Interviewer: The target is YcfA family protein, and the binder is a nanobody.

Target sequence: MTKLPNLSGHELARALRRLGYEEDHRTGSHIILRQAASPHRRLTVPDHKEIAKGTLRAVIRQAGLTVEELLGLLE

Starting nanobody, the first working design, numbered straight along the chain: QVQLQESGGGLVQPGGSLRLSCAASGTTSRGFIMGWYRQAPGKERELVASIGSRGGTAYAESVEGRFTISRDNVKNTLYLQMNSLKPEDTAMYYCRDIISESWGQGTQVTVSS

Computed backbone of the complex, before any changes:
Amino acid sequence: MTKLPNLSGHELARALRRLGYEEDHRTGSHIILRQAASPHRRLTVPDHKEIAKGTLRAVIRQAGLTVEELLGLLE
Amino acid sequence: QVQLQESGGGLVQPGGSLRLSCAASGTTSRGFIMGWYRQAPGKERELVASIGSRGGTAYAESVEGRFTISRDNVKNTLYLQMNSLKPEDTAMYYCRDIISESWGQGTQVTVSS
């Protein structure tokens, strides 16, 4: 079983940029990402120094990724 | 290393169809997030379509409704069905694995008017 990494919101957003997600705007302590390709899916990423593991897991699932794929994007 | 080999390109009349294939081989511990890109002369390479391991797709607006990306996870093969082709679809088409950042050598699609 692949362990979840310790990530900041910035690091997660950077990894998701490789899938075409770009910052659309911010609201409070969250970064709203929008995928440039149709259908322009949106993800909400906490702008924290370390994202809670439950929240990270939820974002990975919403992005359609496995943890292994996220780790590949972080390299 | 991941190796990617495209096939299925060719010369076709406007309104025609082509099906591109990309065979992926080699080793990966991370899986594949695969996509088709294209580069027309004098332009930058652009995303055409992508598909994740869980089947989520994304398309460039210029091809939405005409092109369909699919993958066969058993064969590690990526497909692009291209219908209603237009002269502006003329380009070199490349298969890519986003995780490894590997590219294929490309297959030419030419839509002659």

The binding verdicts here come from scoring predicted structures, so shapes and outcomes alike are computed, not measured.

Interviewer: Start with Tyr59→Thr, in the binder's CDR2 loop. Would this substitution tighten or loosen the grip on the target?

Designer: Loosen it, by prediction, so the starting design stands. Tyr59 pairs backbone to backbone with the target's Ser38, and Thr59 keeps that hydrogen bond. What shrinks is the side chain, and the lost bulk is probably part of the cost. Elsewhere, the binder's Arg30 loses its salt bridge with target Glu75, and Ile98 no longer packs against target Arg18.

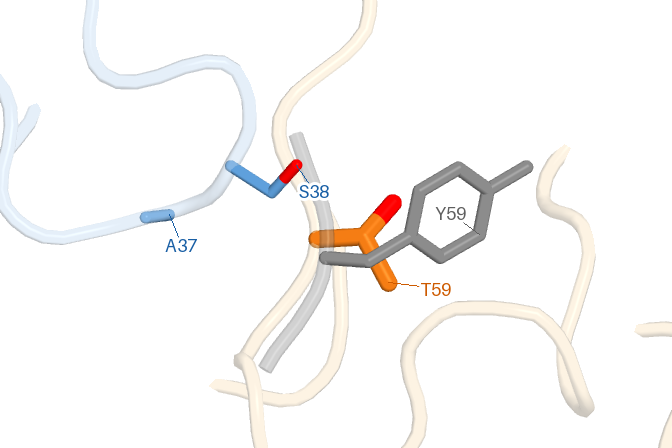
Tyr59→Thr, with the old side chain in gray, the new one in orange and the target's Ala37 and Ser38 in blue. The close-ups each come from a single predicted structure, whose polar contacts are dashed; the text goes by what most predictions agree on, which may be fewer bonds.

Interviewer: Nearby in CDR2 is Thr57→Ala. Describe the binding consequence of this variant.

Designer: Improvement, as a prediction, and Ala57 joins the working design. Residue 57 holds target Arg41 through a backbone hydrogen bond, which is there before and after. The threonine side chain has no listed contact of its own to lose. That explains why the change is tolerated, but the contacts don't show where the gain comes from.

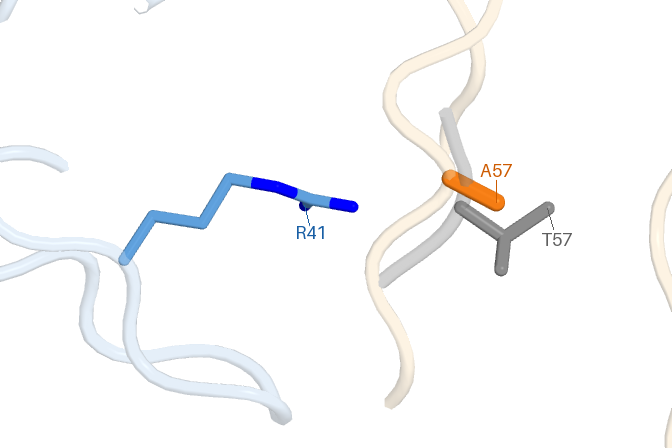
Thr57→Ala, shown beside the target's Arg41.

Interviewer: With Ala57 in place, go back to position 59 and try Tyr59→Leu. How would you describe its impact on binding?

Designer: Negligible, most likely; the working design is unchanged. Leu59 keeps the backbone pairing with target Ser38. Leucine has no hydroxyl and no aromatic ring, but it is still a sizeable, greasy side chain. Set beside the threonine variant, this suggests that bulk matters more here than anything specific to tyrosine.

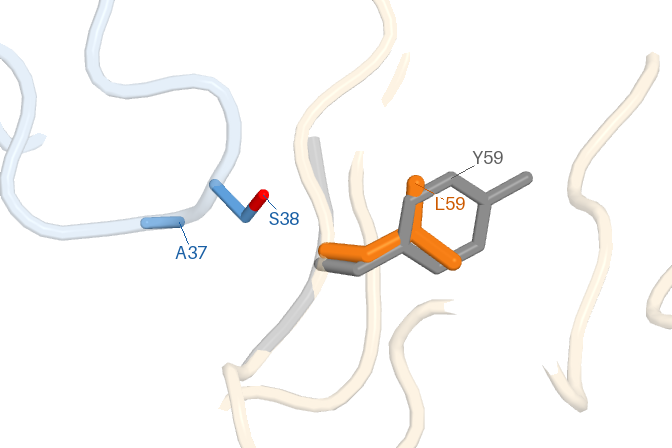
Tyr59→Leu, shown with the target's Ala37 and Ser38.

Interviewer: Now CDR1, with Phe32→His. Does binding to the target get worse or better with this variant?

Designer: Worse, most likely, so Phe32 stays. Phe32 only grazes target Glu69. His32 gains a backbone hydrogen bond to that same residue, while Ile98 in CDR3 gives up its packing on target Leu19. One contact comes and another goes, and that tally doesn't really account for the predicted decline.

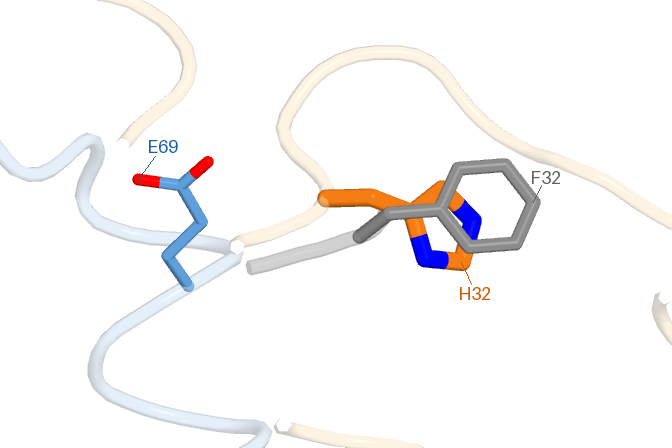
Phe32→His, shown beside the target's Glu69.

Interviewer: At the same position, Phe32→Gly. Would it tighten or loosen the grip on the target?

Designer: Loosen it, and by a wide margin in the prediction; Phe32 stays again. The contact changes match those of histidine: a new backbone hydrogen bond to target Glu69, and Ile98 off Leu19. What sets glycine apart is having no side chain, which tends to make a loop more flexible. That may be why the predicted loss is so large.

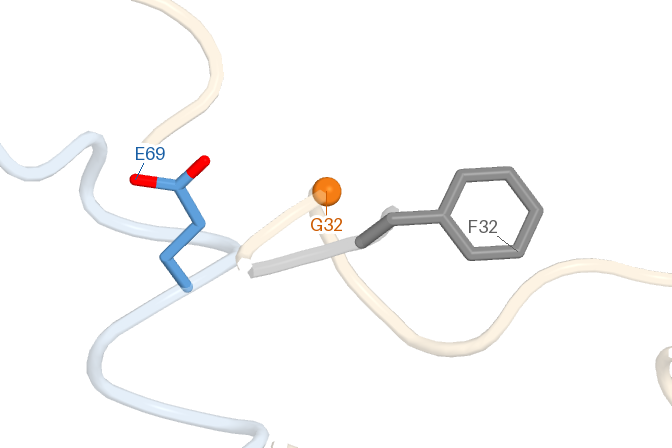
Phe32→Gly, with the target's Glu69 drawn.

Interviewer: Arg30 is also in CDR1. Describe the binding consequence of Arg30→Asn.

Designer: Decline, as predicted, and Arg30 is kept. In the working design Arg30 forms a salt bridge with target Glu75 and lies against Leu71 and Gly72. Asn30 keeps only the Gly72 contact. Asparagine is shorter and uncharged, so the likely reason is that it can't answer the acidic Glu75.

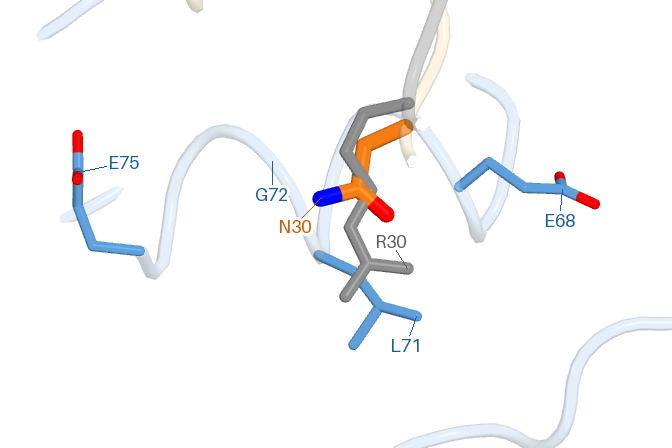
Arg30→Asn, with the target's Glu68, Leu71, Gly72 and Glu75 drawn.

Interviewer: Next, two substitutions together, Gly56→Glu/Ile99→His, in CDR2 and CDR3. How would you describe their impact on binding?

Designer: Strongly negative, most likely, and neither is carried forward. Gly56 lightly touches target Arg41. Ile99 does more: it packs on Glu69 and Gly72 and makes a backbone hydrogen bond to Arg18. In the variant, neither new side chain is placed reliably enough to read its contacts. Trading greasy isoleucine for polar histidine may well hurt, but the pair can't be split into separate blame.

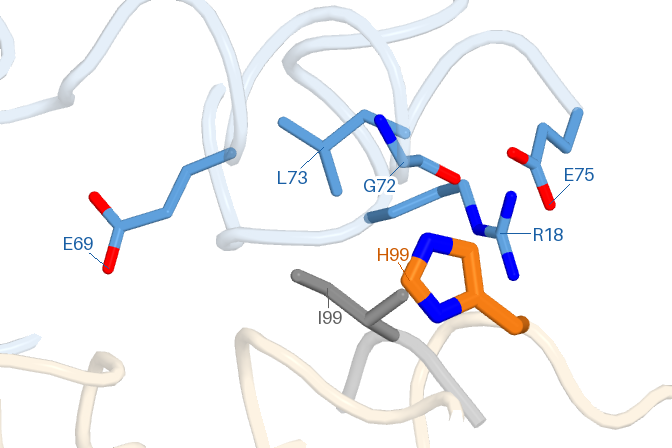
Ile99→His from the double variant, with the target's Arg18, Glu69, Gly72, Leu73 and Glu75 drawn.

Interviewer: Gly52→Thr, also in CDR2. Does binding get worse or better with this variant?

Designer: Better, most likely, and Thr52 joins Ala57 in the working design. Gly52 has only a glancing contact with target Gly64. Thr52 packs on Gly64 and Leu65, and its side chain hydrogen-bonds to the backbone of Gly64. A small side chain that offers both a polar group and some greasy surface plausibly suits this spot. Ile98 loses its packing on Leu19, yet the prediction still favors the change.

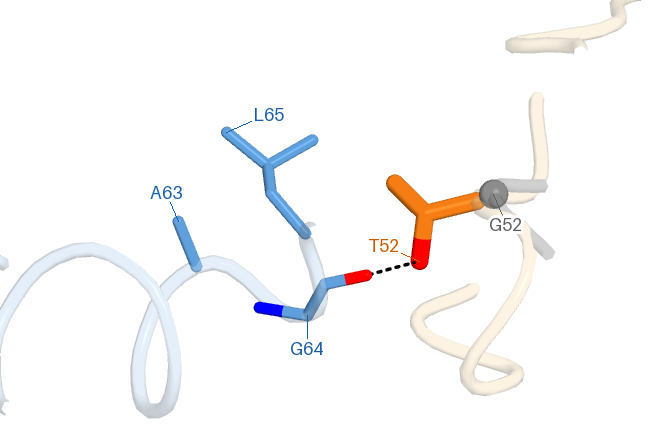
Gly52→Thr, shown with the target's Ala63, Gly64 and Leu65.

Interviewer: Back to position 30, now with Arg30→Phe. Would that tighten or loosen the grip on the target?

Designer: Loosen it greatly, according to the prediction, so Arg30 remains. Phe30 holds no steady contact with the target, so the salt bridge to Glu75 and the packing on Leu71 and Gly72 all go. A neutral aromatic ring has no charge to offer Glu75, the likeliest reason. Thr52 and Arg54 also come off Gly64, and Ile98 off Arg18. New packing by Phe32 on Glu69 and by the binder's Glu61 on His40 evidently doesn't make up for it.

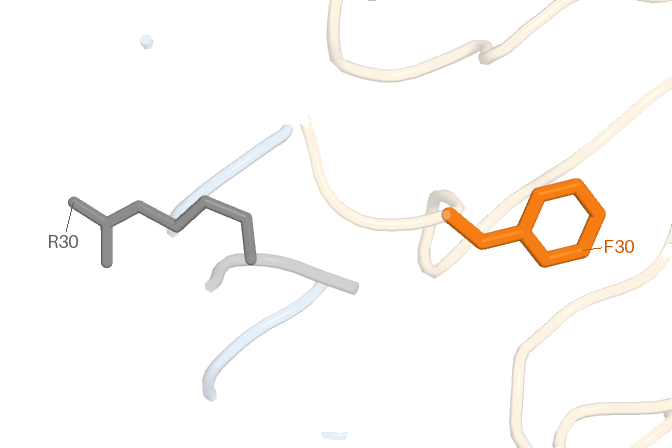
Arg30→Phe, with the old binder laid onto the new pose and no target residue close enough to be drawn.

Interviewer: Another CDR2 pair, Ser53→Arg/Ala57→Thr. Describe the binding consequence.

Designer: Decline, by prediction; Ser53 and Ala57 both stay. Ser53 bonds to target Glu69 through its backbone and its side chain, and Arg53 keeps only the backbone bond. Thr57 still holds Arg41 through its backbone. Putting threonine back undoes a change that was favored on its own, so it may contribute, but the shares can't be separated. Packing also thins out at Thr52, Arg54 and Ile98.

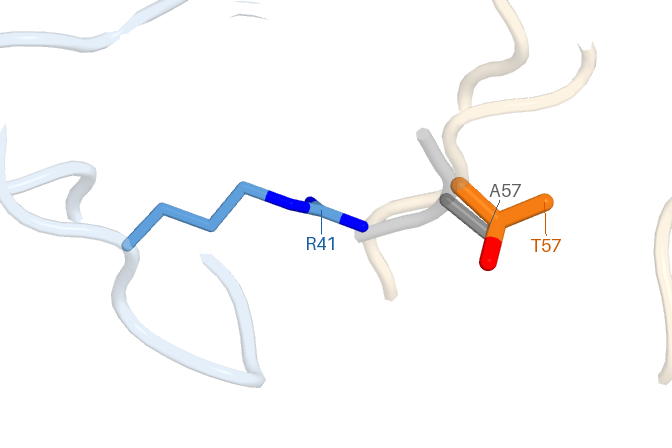
Ala57→Thr from the double variant, shown beside the target's Arg41.

Interviewer: Arg54→Lys is next, again in CDR2. How would you describe its impact on binding?

Designer: Negligible, most likely, and Arg54 stays. Arg54 packs on target Gly64 and Thr66, and its side chain hydrogen-bonds to the backbone of Leu65. Lys54 drops that bond and packs on Gly64 and Leu65, while Ile98 regains Leu19. Both side chains are long and positively charged, which probably explains how little changes.

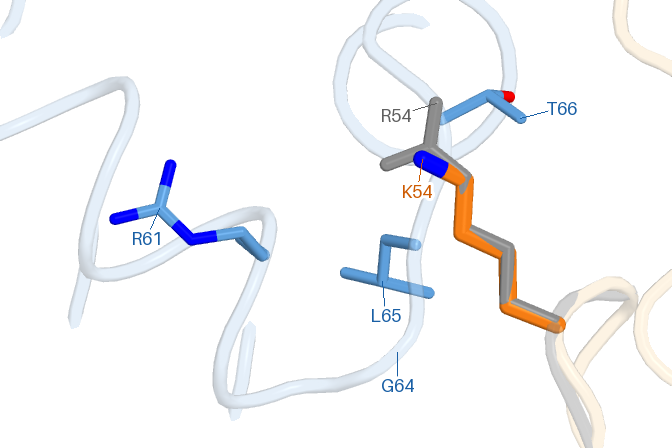
Arg54→Lys, with the target's Arg61, Gly64, Leu65 and Thr66 drawn.

Interviewer: Phe32→Ala returns to CDR1. Does binding get worse or better?

Designer: Most likely neither, so Phe32 is kept. Like histidine and glycine, Ala32 gains a backbone hydrogen bond to target Glu69, and here Ile98 loses its packing on Arg18. That bond appears in all three variants without a predicted gain in any, so it is a poor guide at this position.

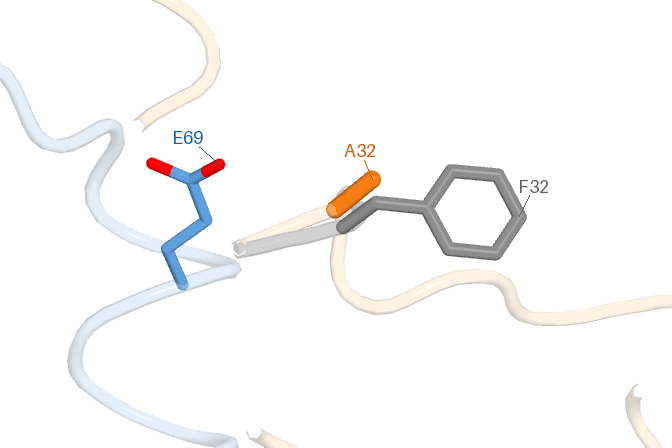
Phe32→Ala, shown beside the target's Glu69.

Interviewer: The neighboring residue, Ile33→Arg. Would it tighten or loosen the grip on the target?

Designer: Loosen it severely, in the prediction, and Ile33 stays. Ile33 packs on target Leu19, Glu69 and Leu73; Arg33 keeps only Leu19. Putting a charged side chain where a greasy one sat between two leucines is the likely trouble. Ile98 also loses Arg18.

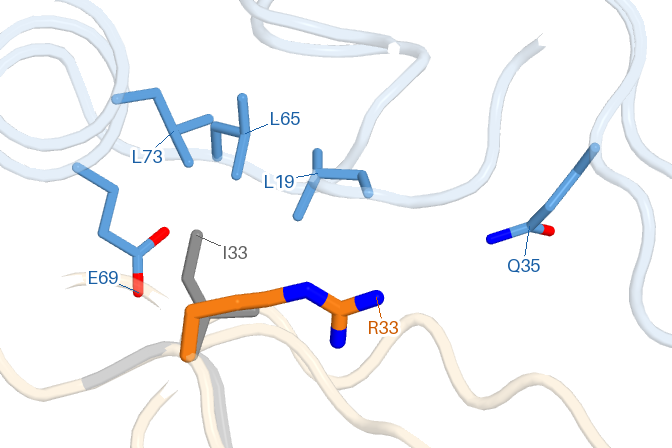
Ile33→Arg, with the target's Leu19, Gln35, Leu65, Glu69 and Leu73 drawn.

Interviewer: Now Phe32→Arg/Gly56→Ala, one in CDR1 and one in CDR2. Describe the binding consequence.

Designer: Improvement, as predicted, and both join Ala57 and Thr52 in the working design. Arg32 still only brushes target Glu69, though a positive charge near an acidic residue is plausibly welcome. Ala56 lightly touches Arg41, Ala63 and Gly64, where Gly56 reached only Arg41. There are costs too: the binder's Arg54 now sits near the like-charged Arg61, and Ile98 loses Arg18. Which substitution earns the gain is unknown.

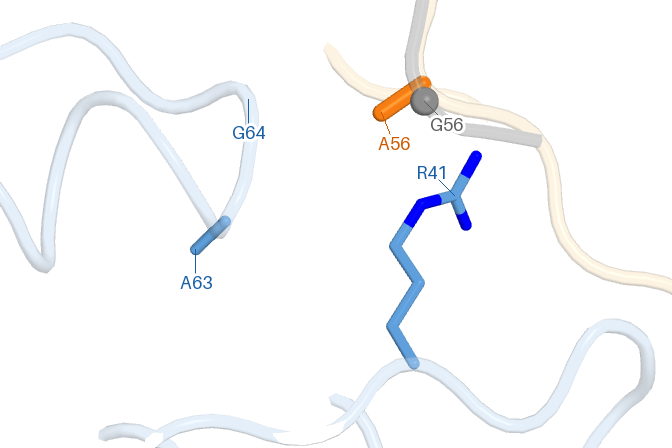
Gly56→Ala from the double variant, shown with the target's Arg41, Ala63 and Gly64.

Interviewer: On that new background, Arg54→Leu/Ala58→Ile, both in CDR2. How would you describe the impact on binding?

Designer: Negligible, most likely; neither is adopted. Leu54 removes the like charge near target Arg61 and keeps the packing on Gly64, Leu65 and Thr66. Ile58 packs on Gln35 and Ala37, where Ala58 made only light contacts. Against that, Arg30 loses a backbone pairing with Glu69, though it now packs on Glu75, and the binder's Glu64 loses its hydrogen bond to Ser38. Gains and losses may simply offset.

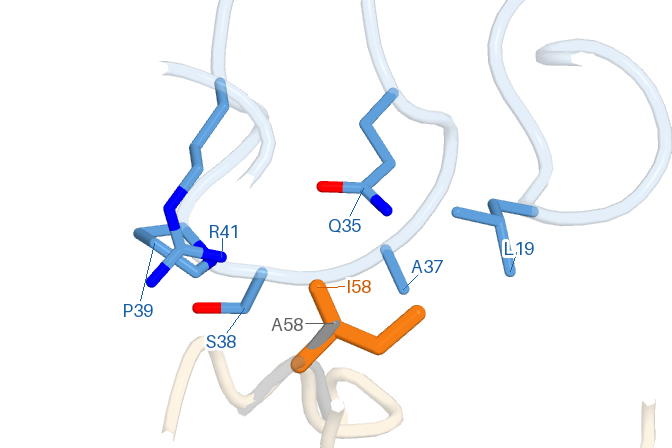
Ala58→Ile from the double variant, with the target's Leu19, Gln35, Ala37, Ser38, Pro39 and Arg41 drawn.

Interviewer: And Ala58→Ile by itself? Does binding get worse or better?

Designer: Most likely neither, and Ala58 stays. Ile58 again packs on target Gln35 and Ala37. The larger greasy side chain finds more to touch, yet the prediction gives it no credit, and the contacts don't say why.

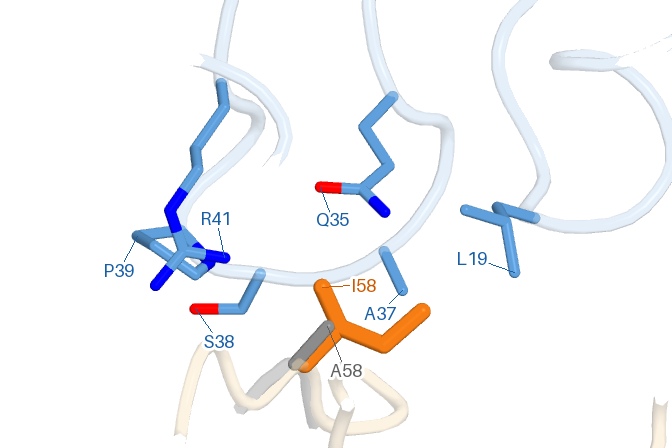
Ala58→Ile alone, shown with the target's Leu19, Gln35, Ala37, Ser38, Pro39 and Arg41.

Interviewer: Position 30 once more, with Arg30→His. Would it tighten or loosen the grip on the target?

Designer: Neither, likely, so Arg30 is retained. His30 gives up the salt bridge with target Glu75 and the backbone pairing with Glu69. It still hydrogen-bonds to Glu75 and packs on Leu71, Gly72 and Glu75. Histidine is polar and can carry a positive charge, which may be why it copes where asparagine and phenylalanine don't.

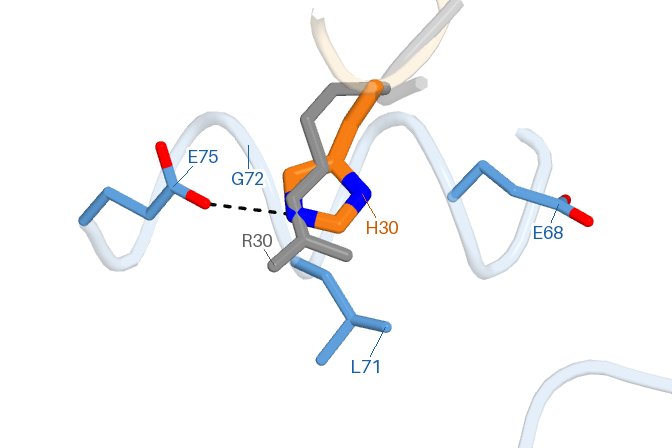
Arg30→His, with the target's Glu68, Leu71, Gly72 and Glu75 drawn.

Interviewer: In CDR3, Ile98→Gln. Describe the binding consequence.

Designer: Decline, by prediction, and Ile98 stays. The backbone hydrogen bond to target Arg18 survives, and Arg54 even gains a bond to the backbone of Leu65, while Arg30 loses its backbone pairing with Glu69. The side chain goes from greasy to polar, and that is the probable reason.

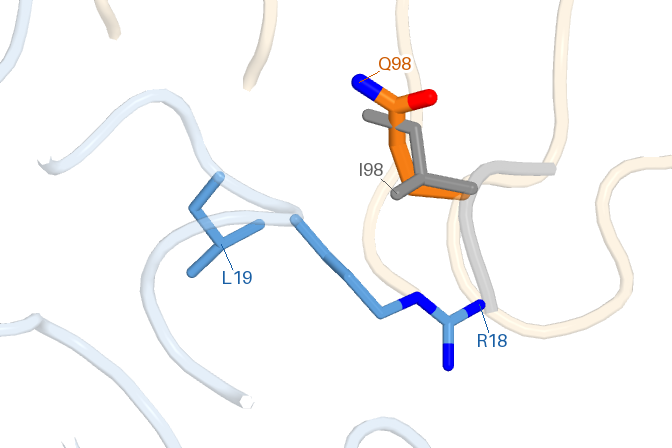
Ile98→Gln, shown with the target's Arg18 and Leu19.

Interviewer: So which design comes out on top?

Designer: The one carrying Phe32→Arg, Gly52→Thr, Gly56→Ala and Thr57→Ala. It is predicted to bind far better than the starting nanobody, and its modelled interface is a confident one. Whether it truly binds is unknown.

Best design by prediction: QVQLQESGGGLVQPGGSLRLSCAASGTTSRGRIMGWYRQAPGKERELVASITSRGAAAYAESVEGRFTISRDNVKNTLYLQMNSLKPEDTAMYYCRDIISESWGQGTQVTVSS

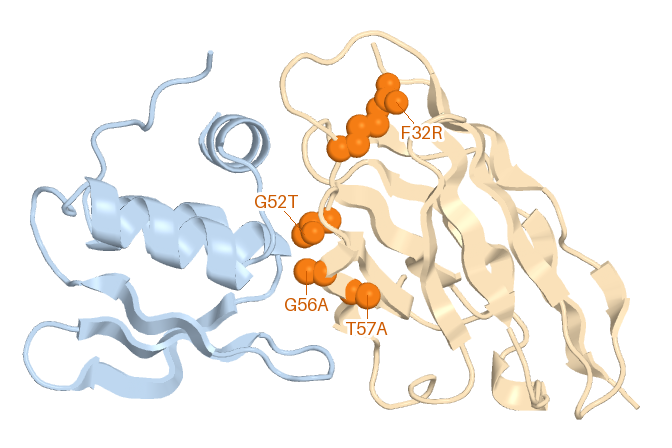
The whole complex, with the target in pale blue, the binder in pale orange and the side chains that differ from the start as orange spheres.

Interviewer: What does this target want from a binder?

Designer: The predictions favor a greasy core with well-placed charge and polarity around it. Position 33 needs a greasy side chain against the target's Leu19, Leu65 and Leu73; a charge there is heavily penalized. Position 98 also favors isoleucine over a polar residue, and position 99 probably does, though its only test came paired.

Position 30 faces target Glu75 and wants arginine, with histidine a fair stand-in; avoid asparagine and, above all, phenylalanine. Position 52 rewards threonine, which reaches the backbone of Gly64. Position 57 favors small alanine, since its backbone does the holding. Position 59 seems to need bulk, from tyrosine or leucine, rather than threonine.

Some lessons are looser. At position 32, arginine was favored only alongside Ala56; alanine is neutral, histidine worse and glycine much worse. Ser53 looks worth keeping for its bonds to Glu69, but its replacement was tested only in a pair. Position 54 tolerates lysine, and position 58 gains nothing from extra bulk. The broader caution is that an added contact, by itself, doesn't promise a better predicted binder.